Researcher: This site on a thiol-disulfide isomerase from the FCB group is mostly helical, and it mixes acidic side chains and glutamines with leucines and aromatic rings. How does an antibody Fv cover the greasy parts while satisfying the polar ones?

The target sequence is: MVLFFSVSLLGCKSTSDNLSWKENLDEALKTAQLENKTVLVNFTGSDWCIWCKRLNEEVFSKPEFAEYAEKNLVLVKIDFPREKEQTQETKFYNQQLAAQYKIEGYPTIVLLRKDGSQLGVTGYQEGGATSYVQHLQSFK

The starting Fv is: VH: EVKLVESGGGLVKPGGSLKLSCAASGFTVDDYWMSWVRQSPEKRLEWVAEVYPGGGVTYYPDTVTGRFTISRDNAKNILYLEMSSLRSEDTAMYYCTRDRVIVVSERGFDYWGQGTLVTVSA VL: DILLTQSPASLSASVGETVTITCRASENVFKYLAWYQQKQGKSPQLLVYNADSLAEGVPSRFSGSGSDTQFSLKINTLQPEDFGTYYCQHFFGFHSTFGGGTKLEIK

The predicted pose of the binder on its target:
């Protein structure tokens, strides 16, 4: 008699659940300098922006992105929610960064070198996580 | 050595215009928050214009909004303040300043020029 | 706009004394506050940023403290070069303002 266990549903857990998204760019730049990494700044609207949710689902939640990010990136999320509460200090911090990097739409992804200089600006791209990682690598 | 040198001050009648310049050396003006700060004859300090790193984003207090314009020439490494519709209360020493940082936390004006005097009187 | 009120407006002290000047904000500015020294005939110079961090080259006899709405600058063991006017400035919000100044004079 052969017992058959189905475990396929439990094996879908993404390593992206272990990714650390900082909320402070100053701290991220210090980390990037120490670890010799690039900073990825995600300007996002977590609870309203449809293209931001797609980018998260199709790329940032995927193991291919997590593997690349763990080795190469310090991740920063700068959020502009419509329903979620934020302190006035956080709102001001985020608004000033959006002004500094001339953010006109969401999502906007800013890549910074460890010294804070801008490496590139991009947004949502079709093609999934592997293609997006190649896209990020093209900024050199 | 970081250095800021203002010029272009002088005597002007009410309603007149003036353009101040700030020549910078030892750093790139486009990389920093740059500001103009004025000091009245009563020694009160007032921030009157700022431009964010990377240019294009500017802010002004209500006292000068619509009359003053901050700008920079990155090729010459010069900061400008264009002033129009000048009033007697705009009489002050005008300083060019640089912020110590390029992100929002831990701000402070770590370099000031010597100032240029603007006198608005009939 | 956020109003910064400095006190006292003027202060007389002798070399070797310890003095404290204060800056009160009308609204919460967290730690986004700087202190400047201006000697007569000179432009201001940064002393303290982020409420309590000394700027480069500033002697350790200077110290800043406070947060939110109440801030202080302390000068231990006054030296002859410390006499002048001191200003606070906040950087919270898009409209930065200065305090009215505290004039420190030799007694």
């Amino acid at each position: 008699m052969v017992l058959f266990f189905s475990v396929s549903l439990l094996g879908c857990k993404s390593t992206s659940d272990n990714l650390s998204w900082k909320e402070n760019l100053d701290e991220a730049l210090k980390t990037a300098q120490l670890e010799n990494k690039t900073v990825l700044v995600n300007f996002t609207g977590s609870d309203w922006c449809i293209w931001c949710k797609r980018l998260n689902e199709e790329v940032f939640s995927k193991p291919e992105f997590a593997e690349y990010a763990e080795k190469n990136l310090v991740l920063v999320k700068i959020d502009f929610p419509r329903e979620k509460e934020q302190t006035q200090e956080t709102k001001f911090y985020n608004q000033q960064l959006a002004a500094q990097y001339k953010i006109e739409g969401y999502p906007t992804i800013v890549l910074l070198r460890k010294d804070g200089s801008q490496l590139g600006v991009t947004g949502y791209q079709e093609g999934g996580a592997t293609s997006y990682v190649q896209h990020l690598q093209s900024f050199k | 050595e970081v250095k800021l040198v203002e010029s272009g001050g002088g005597l002007v009648k009410p309603g007149g215009s003036l353009k101040l310049s700030c020549a910078a050396s030892g750093f790139t003006v486009d990389d920093y928050w740059m500001s103009w700060v004025r000091q009245s004859p009563e020694k009160r300090l007032e921030w009157v214009a700022e431009v964010y790193p990377g240019g294009g984003v500017t802010y002004y207090p209500d006292t000068v909004t619509g009359r003053f314009t901050i700008s920079r020439d990155n090729a010459k490494n010069i900061l400008y303040l264009e002033m129009s519709s000048l009033r007697s209360e705009d009489t002050a020493m005008y300083y060019c300043t640089r912020d110590r940082v390029i992100v929002v936390s831990e701000r402070g004006f770590d370099y000031w020029g010597q100032g240029t005097l603007v006198t608005v009187s009939a | 706009d956020i109003l910064l009120t400095q006190s006292p407006a003027s202060l007389s002290a002798s070399v070797g004394e310890t003095v404290t000047i204060t800056c009160r904000a009308s609204e919460n500015v967290f730690k986004y506050l700087a202190w400047y020294q201006q000697k007569q005939g000179k432009s201001p110079q940064l002393l303290v940023y982020n409420a309590d961090s000394l700027a480069e080259g500033v002697p350790s006899r200077f110290s800043g403290s406070g947060s939110d709405t109440q801030f202080s600058l302390k000068i231990n063991t006054l030296q002859p070069e410390d006499f002048g006017t001191y200003y606070c400035q906040h950087f919270f919000g898009f409209h930065s303002t200065f305090g009215g100044g505290t004039k420190l004079e030799i007694k």

Modeller: The structures and the effect of each substitution are computed predictions, not measurements. HC and LC mark the antibody's heavy and light chains, each numbered sequentially, and residues without a chain label belong to the target.

Researcher: HC Val57, in CDR-H2, rests against Ala99. Does HC V57K compromise recognition?

Modeller: No, predicted recognition improves, and this becomes the running best. The lysine keeps the Ala99 contact, though HC Gly55 loses its backbone hydrogen bond to Lys102. The contacts don't explain the gain.

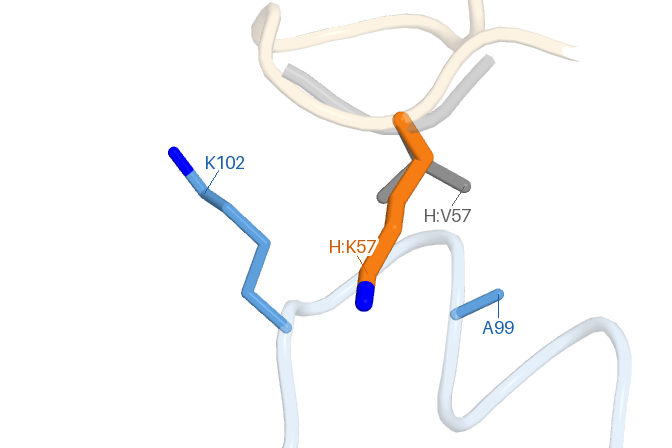
HC V57K near Ala99 and Lys102, with the old side chain gray, the new one orange and target residues blue. Only one of the repeated predictions is pictured each time, with dashes for its possible hydrogen bonds; the discussion ignores those that don't recur across predictions.

Researcher: LC Phe92, in CDR-L3, lies against Gln88 and Phe92 of the target. Does LC F92W leave binding intact?

Modeller: No, it impairs predicted binding. The larger ring keeps both neighbors and reaches Glu89, so more contact alone is evidently not enough.

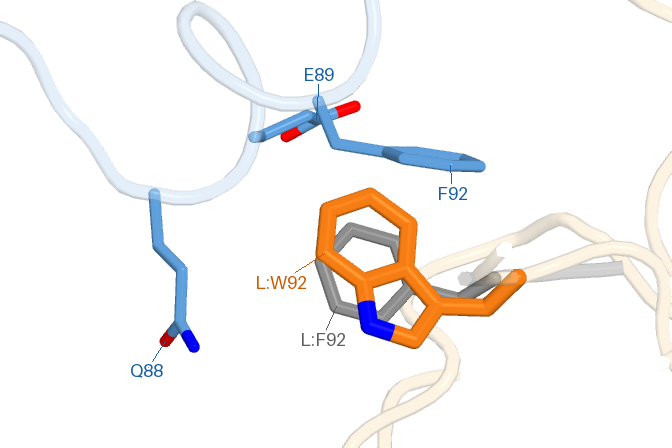
LC F92W with Gln88, Glu89 and Phe92.

Researcher: HC Gly54, in CDR-H2, hydrogen-bonds to Lys102 through its backbone. Will the target be bound less tightly after HC G54N?

Modeller: No, about equally tightly in the prediction, so the running best stands. The asparagine only grazes Gln100, Tyr101 and Gln118. HC Gly55 takes over the Lys102 bond and HC Tyr59 meets Ala99, which may compensate.

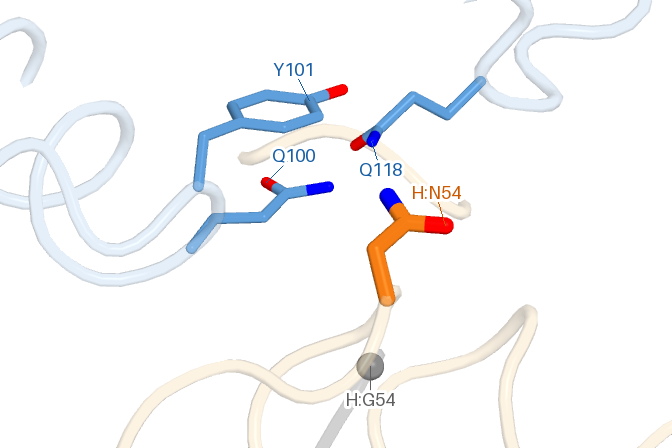
HC G54N with Gln100, Tyr101 and Gln118.

Researcher: HC G54N/K57T/S105L alters the contacts with Lys102 and Ala99, plus a CDR-H3 serine lying against Asp26. Would it hold the target more firmly?

Modeller: No, less firmly, as modelled. The leucine touches Asp26 and Tyr93 and bonds to Asp26 through its backbone, but the asparagine and threonine hardly engage, and LC Tyr32 stops packing against Glu89. The blame can't be assigned from this variant.

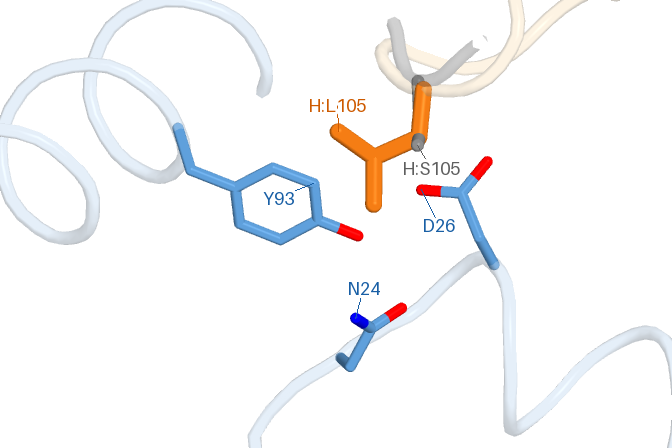
HC S105L with Asn24, Asp26 and Tyr93.

Researcher: LC Gly93, in CDR-L3, just brushes the target's Phe92. Which direction does binding move with LC G93R?

Modeller: Sharply downward in the prediction, with no reliable placement of the antibody. Arginine may be too bulky between the loop's aromatic residues, or the loop may need glycine's flexibility.

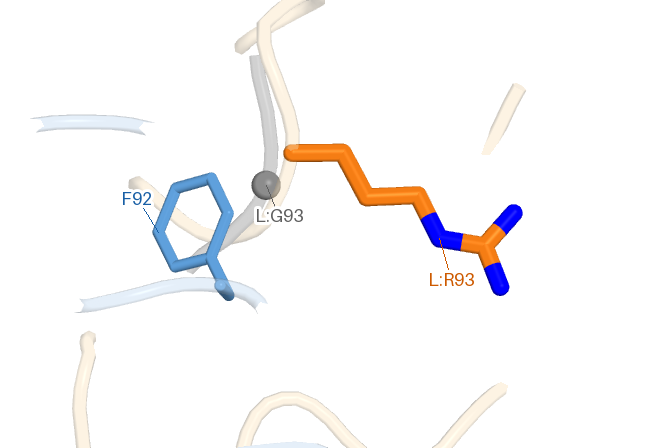
LC G93R beside the target's Phe92.

Researcher: Does HC S105L/LC F92W compromise recognition? The original residues meet Asp26, and Gln88 and Phe92, respectively.

Modeller: Yes, predicted recognition is severely compromised. The complex is too uncertain to read contacts from, though enlarging both side chains may disturb the fit.

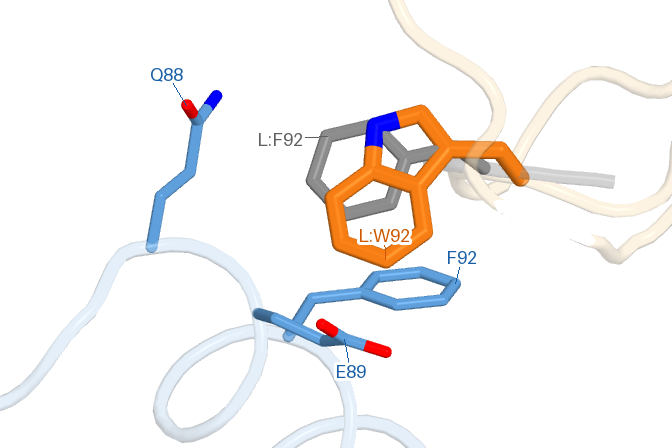
LC F92W with Gln88, Glu89 and Phe92.

Researcher: Does HC K57V/S105T/LC F94P leave binding intact? Besides the Ala99 and Asp26 contacts, it alters a CDR-L3 ring lying across the target's Phe92, Gln95 and Gln96.

Modeller: No, it badly impairs predicted binding, and no dependable arrangement emerges. Proline removes a broad aromatic contact and constrains the backbone, making it a suspect, but its effect isn't isolated.

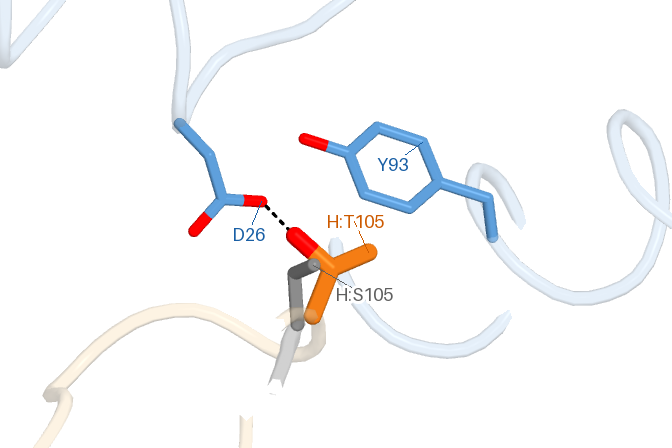
HC S105T with Asp26 and Tyr93.

Researcher: Will the target be bound less tightly after HC S105L alone, replacing the serine against Asp26?

Modeller: Yes, less tightly, by prediction. Leucine again reaches Tyr93 and bonds to Asp26 through its backbone, while LC Phe94 loses touch with the target's Phe92. A bulky hydrocarbon is probably a poor neighbor for a carboxylate.

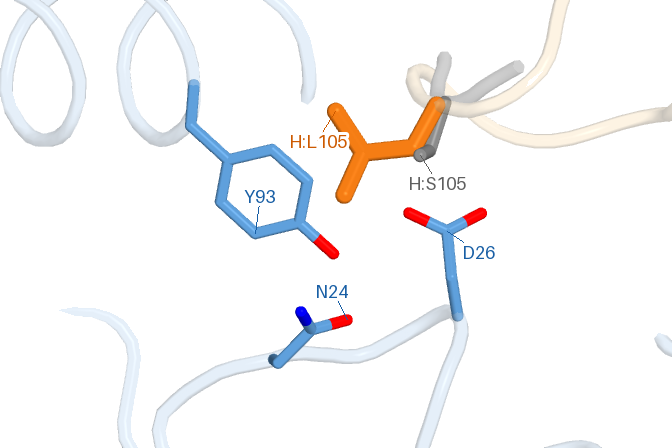
HC S105L with Asn24, Asp26 and Tyr93.

Researcher: HC Val103 covers Leu25, Asp26 and Leu29, LC Tyr32 hydrogen-bonds to Glu89, and LC Phe92 meets Gln88 and Phe92. Would HC V103K/LC Y32K/F92N hold on more firmly?

Modeller: No, far less firmly in the prediction, without a trustworthy bound structure. Putting charge beside leucines and removing aromatic rings could each hurt, and their shares are unknown.

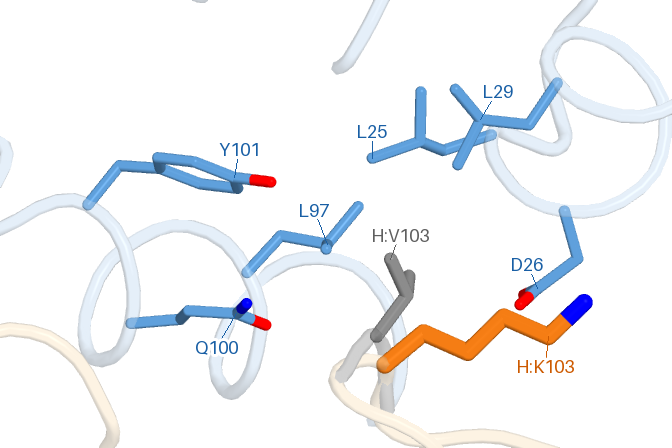
HC V103K laid onto the earlier design's pose, with Leu25, Asp26, Leu29, Leu97, Gln100 and Tyr101.

Researcher: Which direction does binding move with HC K57T/LC F92W, replacing the lysine at Ala99 and the ring at Gln88 and Phe92?

Modeller: Predicted binding stays about flat, and the running best is unchanged. Threonine hydrogen-bonds to the Ala99 backbone, tryptophan adds Glu89, and LC Phe30 reaches Gln88, while HC Gly54 loses its Lys102 bond. The gains and losses may cancel.

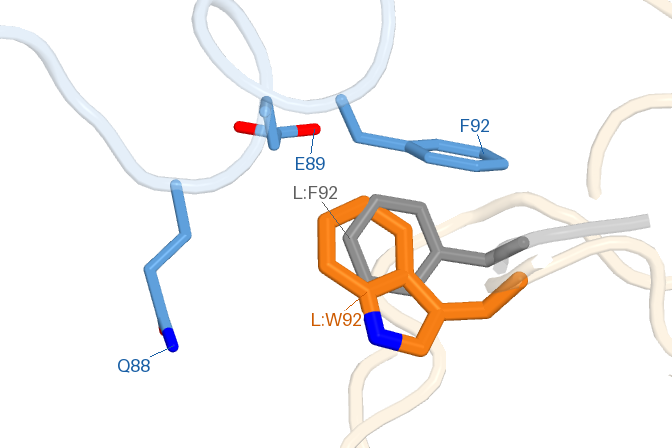
LC F92W with Gln88, Glu89 and Phe92.

Researcher: HC Tyr52 hydrogen-bonds to Gln96 and leans on Ala99 and Gln100. HC Ile102 touches Gly116 and bonds to Gln100 through its backbone. Does HC Y52F/I102V compromise recognition?

Modeller: Yes, predicted recognition is compromised, despite a new salt bridge from HC Glu106 to Lys30. Phenylalanine lacks the hydroxyl for Gln96, and the shorter valine no longer reaches Gly116. Either substitution could be responsible.

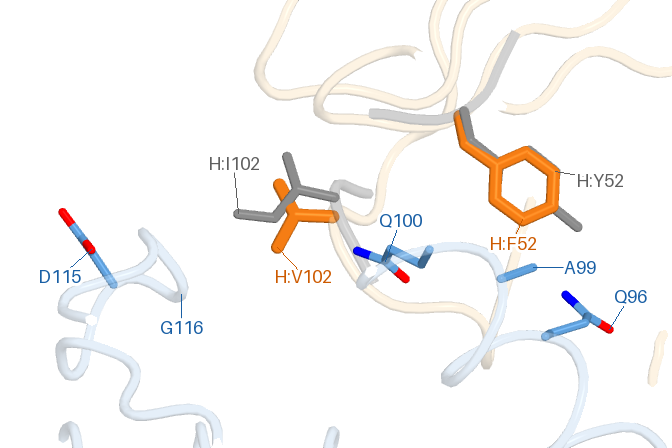
HC Y52F/I102V with Gln96, Ala99, Gln100, Asp115 and Gly116.

Researcher: Does HC Y52L/P53T/K57L leave binding intact? It replaces that tyrosine, a proline skimming Gln100, and the lysine at Ala99.

Modeller: No, predicted binding is greatly impaired, and the antibody's position becomes uncertain. Losing both the ring and the rigid proline may reshape CDR-H2, though no substitution can be singled out.

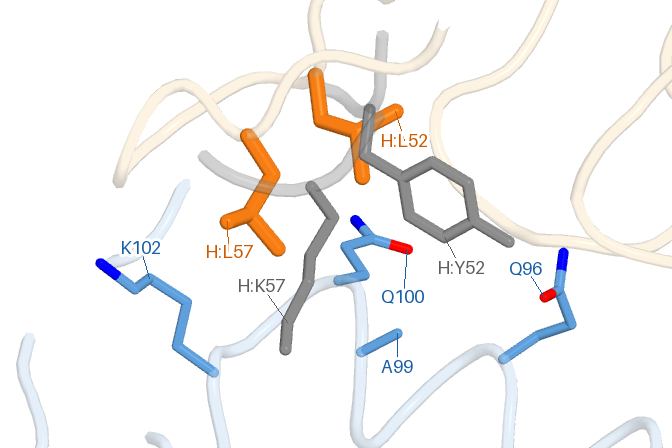
HC Y52L/K57L with Gln96, Ala99, Gln100 and Lys102.

Researcher: Will the target be bound less tightly after HC I102F, at the CDR-H3 position meeting Gln100 and Gly116?

Modeller: Yes, less tightly, as computed. The backbone bond to Gln100 survives, but the ring lies against Asp115 instead of Gly116. Isoleucine's shape may suit this spot better than either phenylalanine's or valine's.

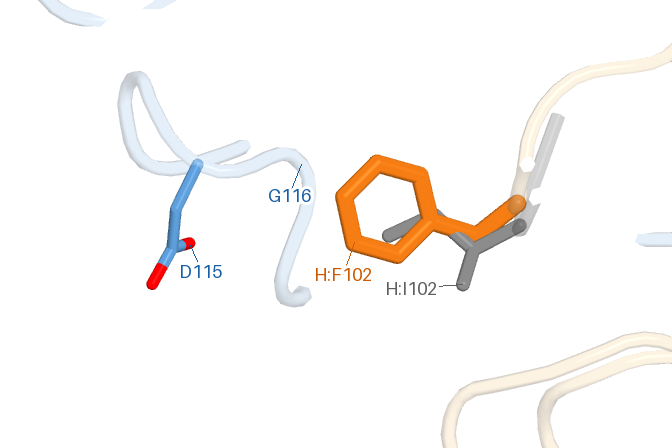
HC I102F with Asp115 and Gly116.

Researcher: Would HC D31S/G54N/LC F92W hold the target more firmly? The CDR-H1 aspartate has no steady contact, the glycine bonds to Lys102, and the phenylalanine meets Gln88 and Phe92.

Modeller: Yes, far more firmly in the prediction, making this the running best. The serine has no steady contact either, asparagine rests against Tyr101, and tryptophan adds Glu89. HC Gly55 bonds to Lys102, while HC Lys57 gains a backbone-to-backbone bond with Ala99 and contact with Lys102.

Neither HC G54N nor LC F92W helps alone, so the benefit may lie in the combination. Removing a negative charge near a partly acidic site could also matter, but HC D31S isn't isolated.

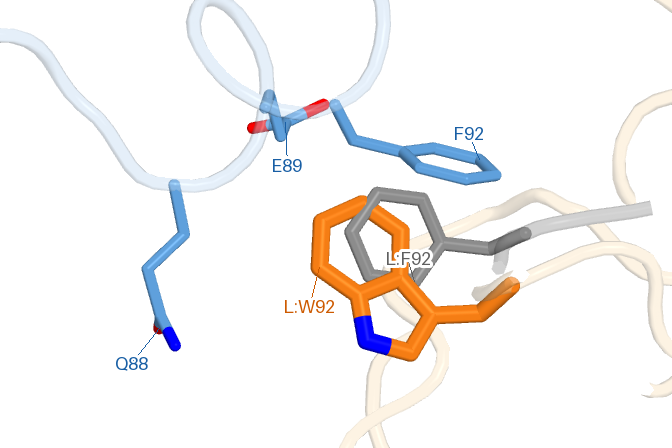
LC F92W with Gln88, Glu89 and Phe92.

Researcher: HC Ser105 now hydrogen-bonds to Asp26. Which direction does binding move with HC S105L here?

Modeller: Downward, the prediction says. Leucine touches Asp26 and Tyr93 but loses the hydrogen bond, again suggesting that the aspartate prefers a small polar partner.

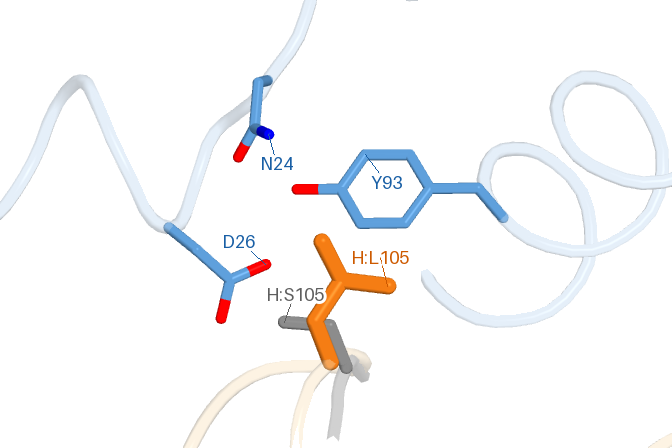
HC S105L with Asn24, Asp26 and Tyr93.

Researcher: Does HC K57T compromise recognition, now that the lysine bonds to Ala99 and touches Lys102?

Modeller: Yes, modelled recognition suffers. Threonine keeps the backbone bond and adds its own to Ala99, but it misses Lys102, and HC Asn54 leaves Tyr101. Lysine's reach may matter more in this background than an extra hydrogen bond.

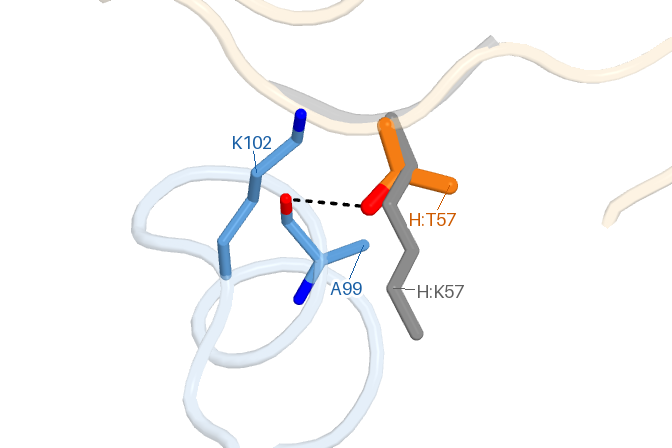
HC K57T with Ala99 and Lys102.

Researcher: HC Trp33, in CDR-H1, lightly brushes Gln96 and Gln100, and HC Val104 sits against Tyr93, Gln96 and Leu97. Does HC W33Y/V104A leave binding intact?

Modeller: Yes, and it improves predicted binding, so both are kept. The smaller residues have the same neighbors, while HC Tyr52 loses its hydrogen bond to Gln96, which therefore seems dispensable here. Less bulk might ease the fit, but the contacts don't establish why or which substitution helps.

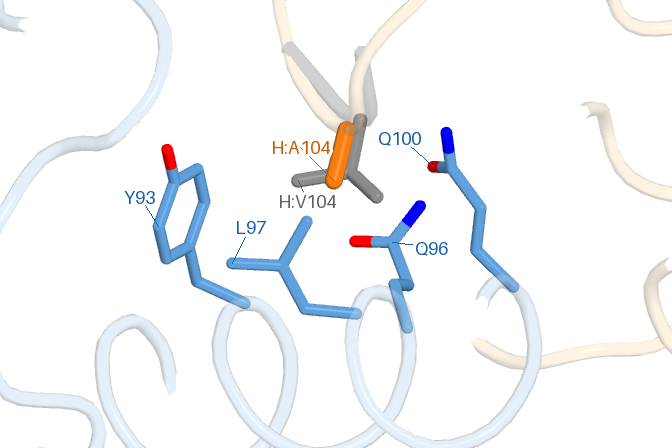
HC V104A with Tyr93, Gln96, Leu97 and Gln100.

Researcher: Which design is best overall?

Modeller: This last one, carrying HC D31S/W33Y/G54N/V57K/V104A/LC F92W. Its interface is confidently modelled, and its predicted binding is far better than the starting design's.

Its sequence is: VH: EVKLVESGGGLVKPGGSLKLSCAASGFTVDSYYMSWVRQSPEKRLEWVAEVYPNGGKTYYPDTVTGRFTISRDNAKNILYLEMSSLRSEDTAMYYCTRDRVIVASERGFDYWGQGTLVTVSA VL: DILLTQSPASLSASVGETVTITCRASENVFKYLAWYQQKQGKSPQLLVYNADSLAEGVPSRFSGSGSDTQFSLKINTLQPEDFGTYYCQHFWGFHSTFGGGTKLEIK

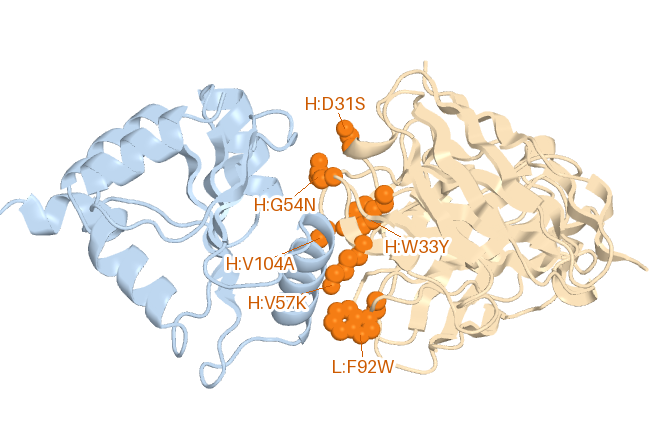
The final complex, with the target pale blue, the binder pale orange and side chains that differ from the start as orange spheres.

Researcher: What does this target want from a binder?

Modeller: The predictions favor an aromatic light-chain face, with LC Phe30 and Tyr32 at Glu89, LC Trp92 over Gln88, Glu89 and Phe92, and LC Phe94 across Phe92, Gln95 and Gln96. The tryptophan pays off only alongside HC Ser31 and Asn54.

In CDR-H3 they favor compact side chains: HC Ile102 with its backbone bonded to Gln100, hydrophobic HC Val103 at Leu25 and Leu29, HC Ala104 against Tyr93 and Leu97, and a hydroxyl from HC Ser105 for Asp26. CDR-H2 covers Ala99 through Lys102 with the ring of HC Tyr52, the amide of HC Asn54 bonded to Gln100, the backbone of HC Gly55 and the long side chain of HC Lys57.

They disfavor leucine at HC 105, phenylalanine at HC 102, arginine at LC 93 and, once the lysine reaches Lys102, threonine at HC 57. Combinations that strip aromatic rings from the interface also fare poorly, and added contacts alone are no guarantee of better predicted binding.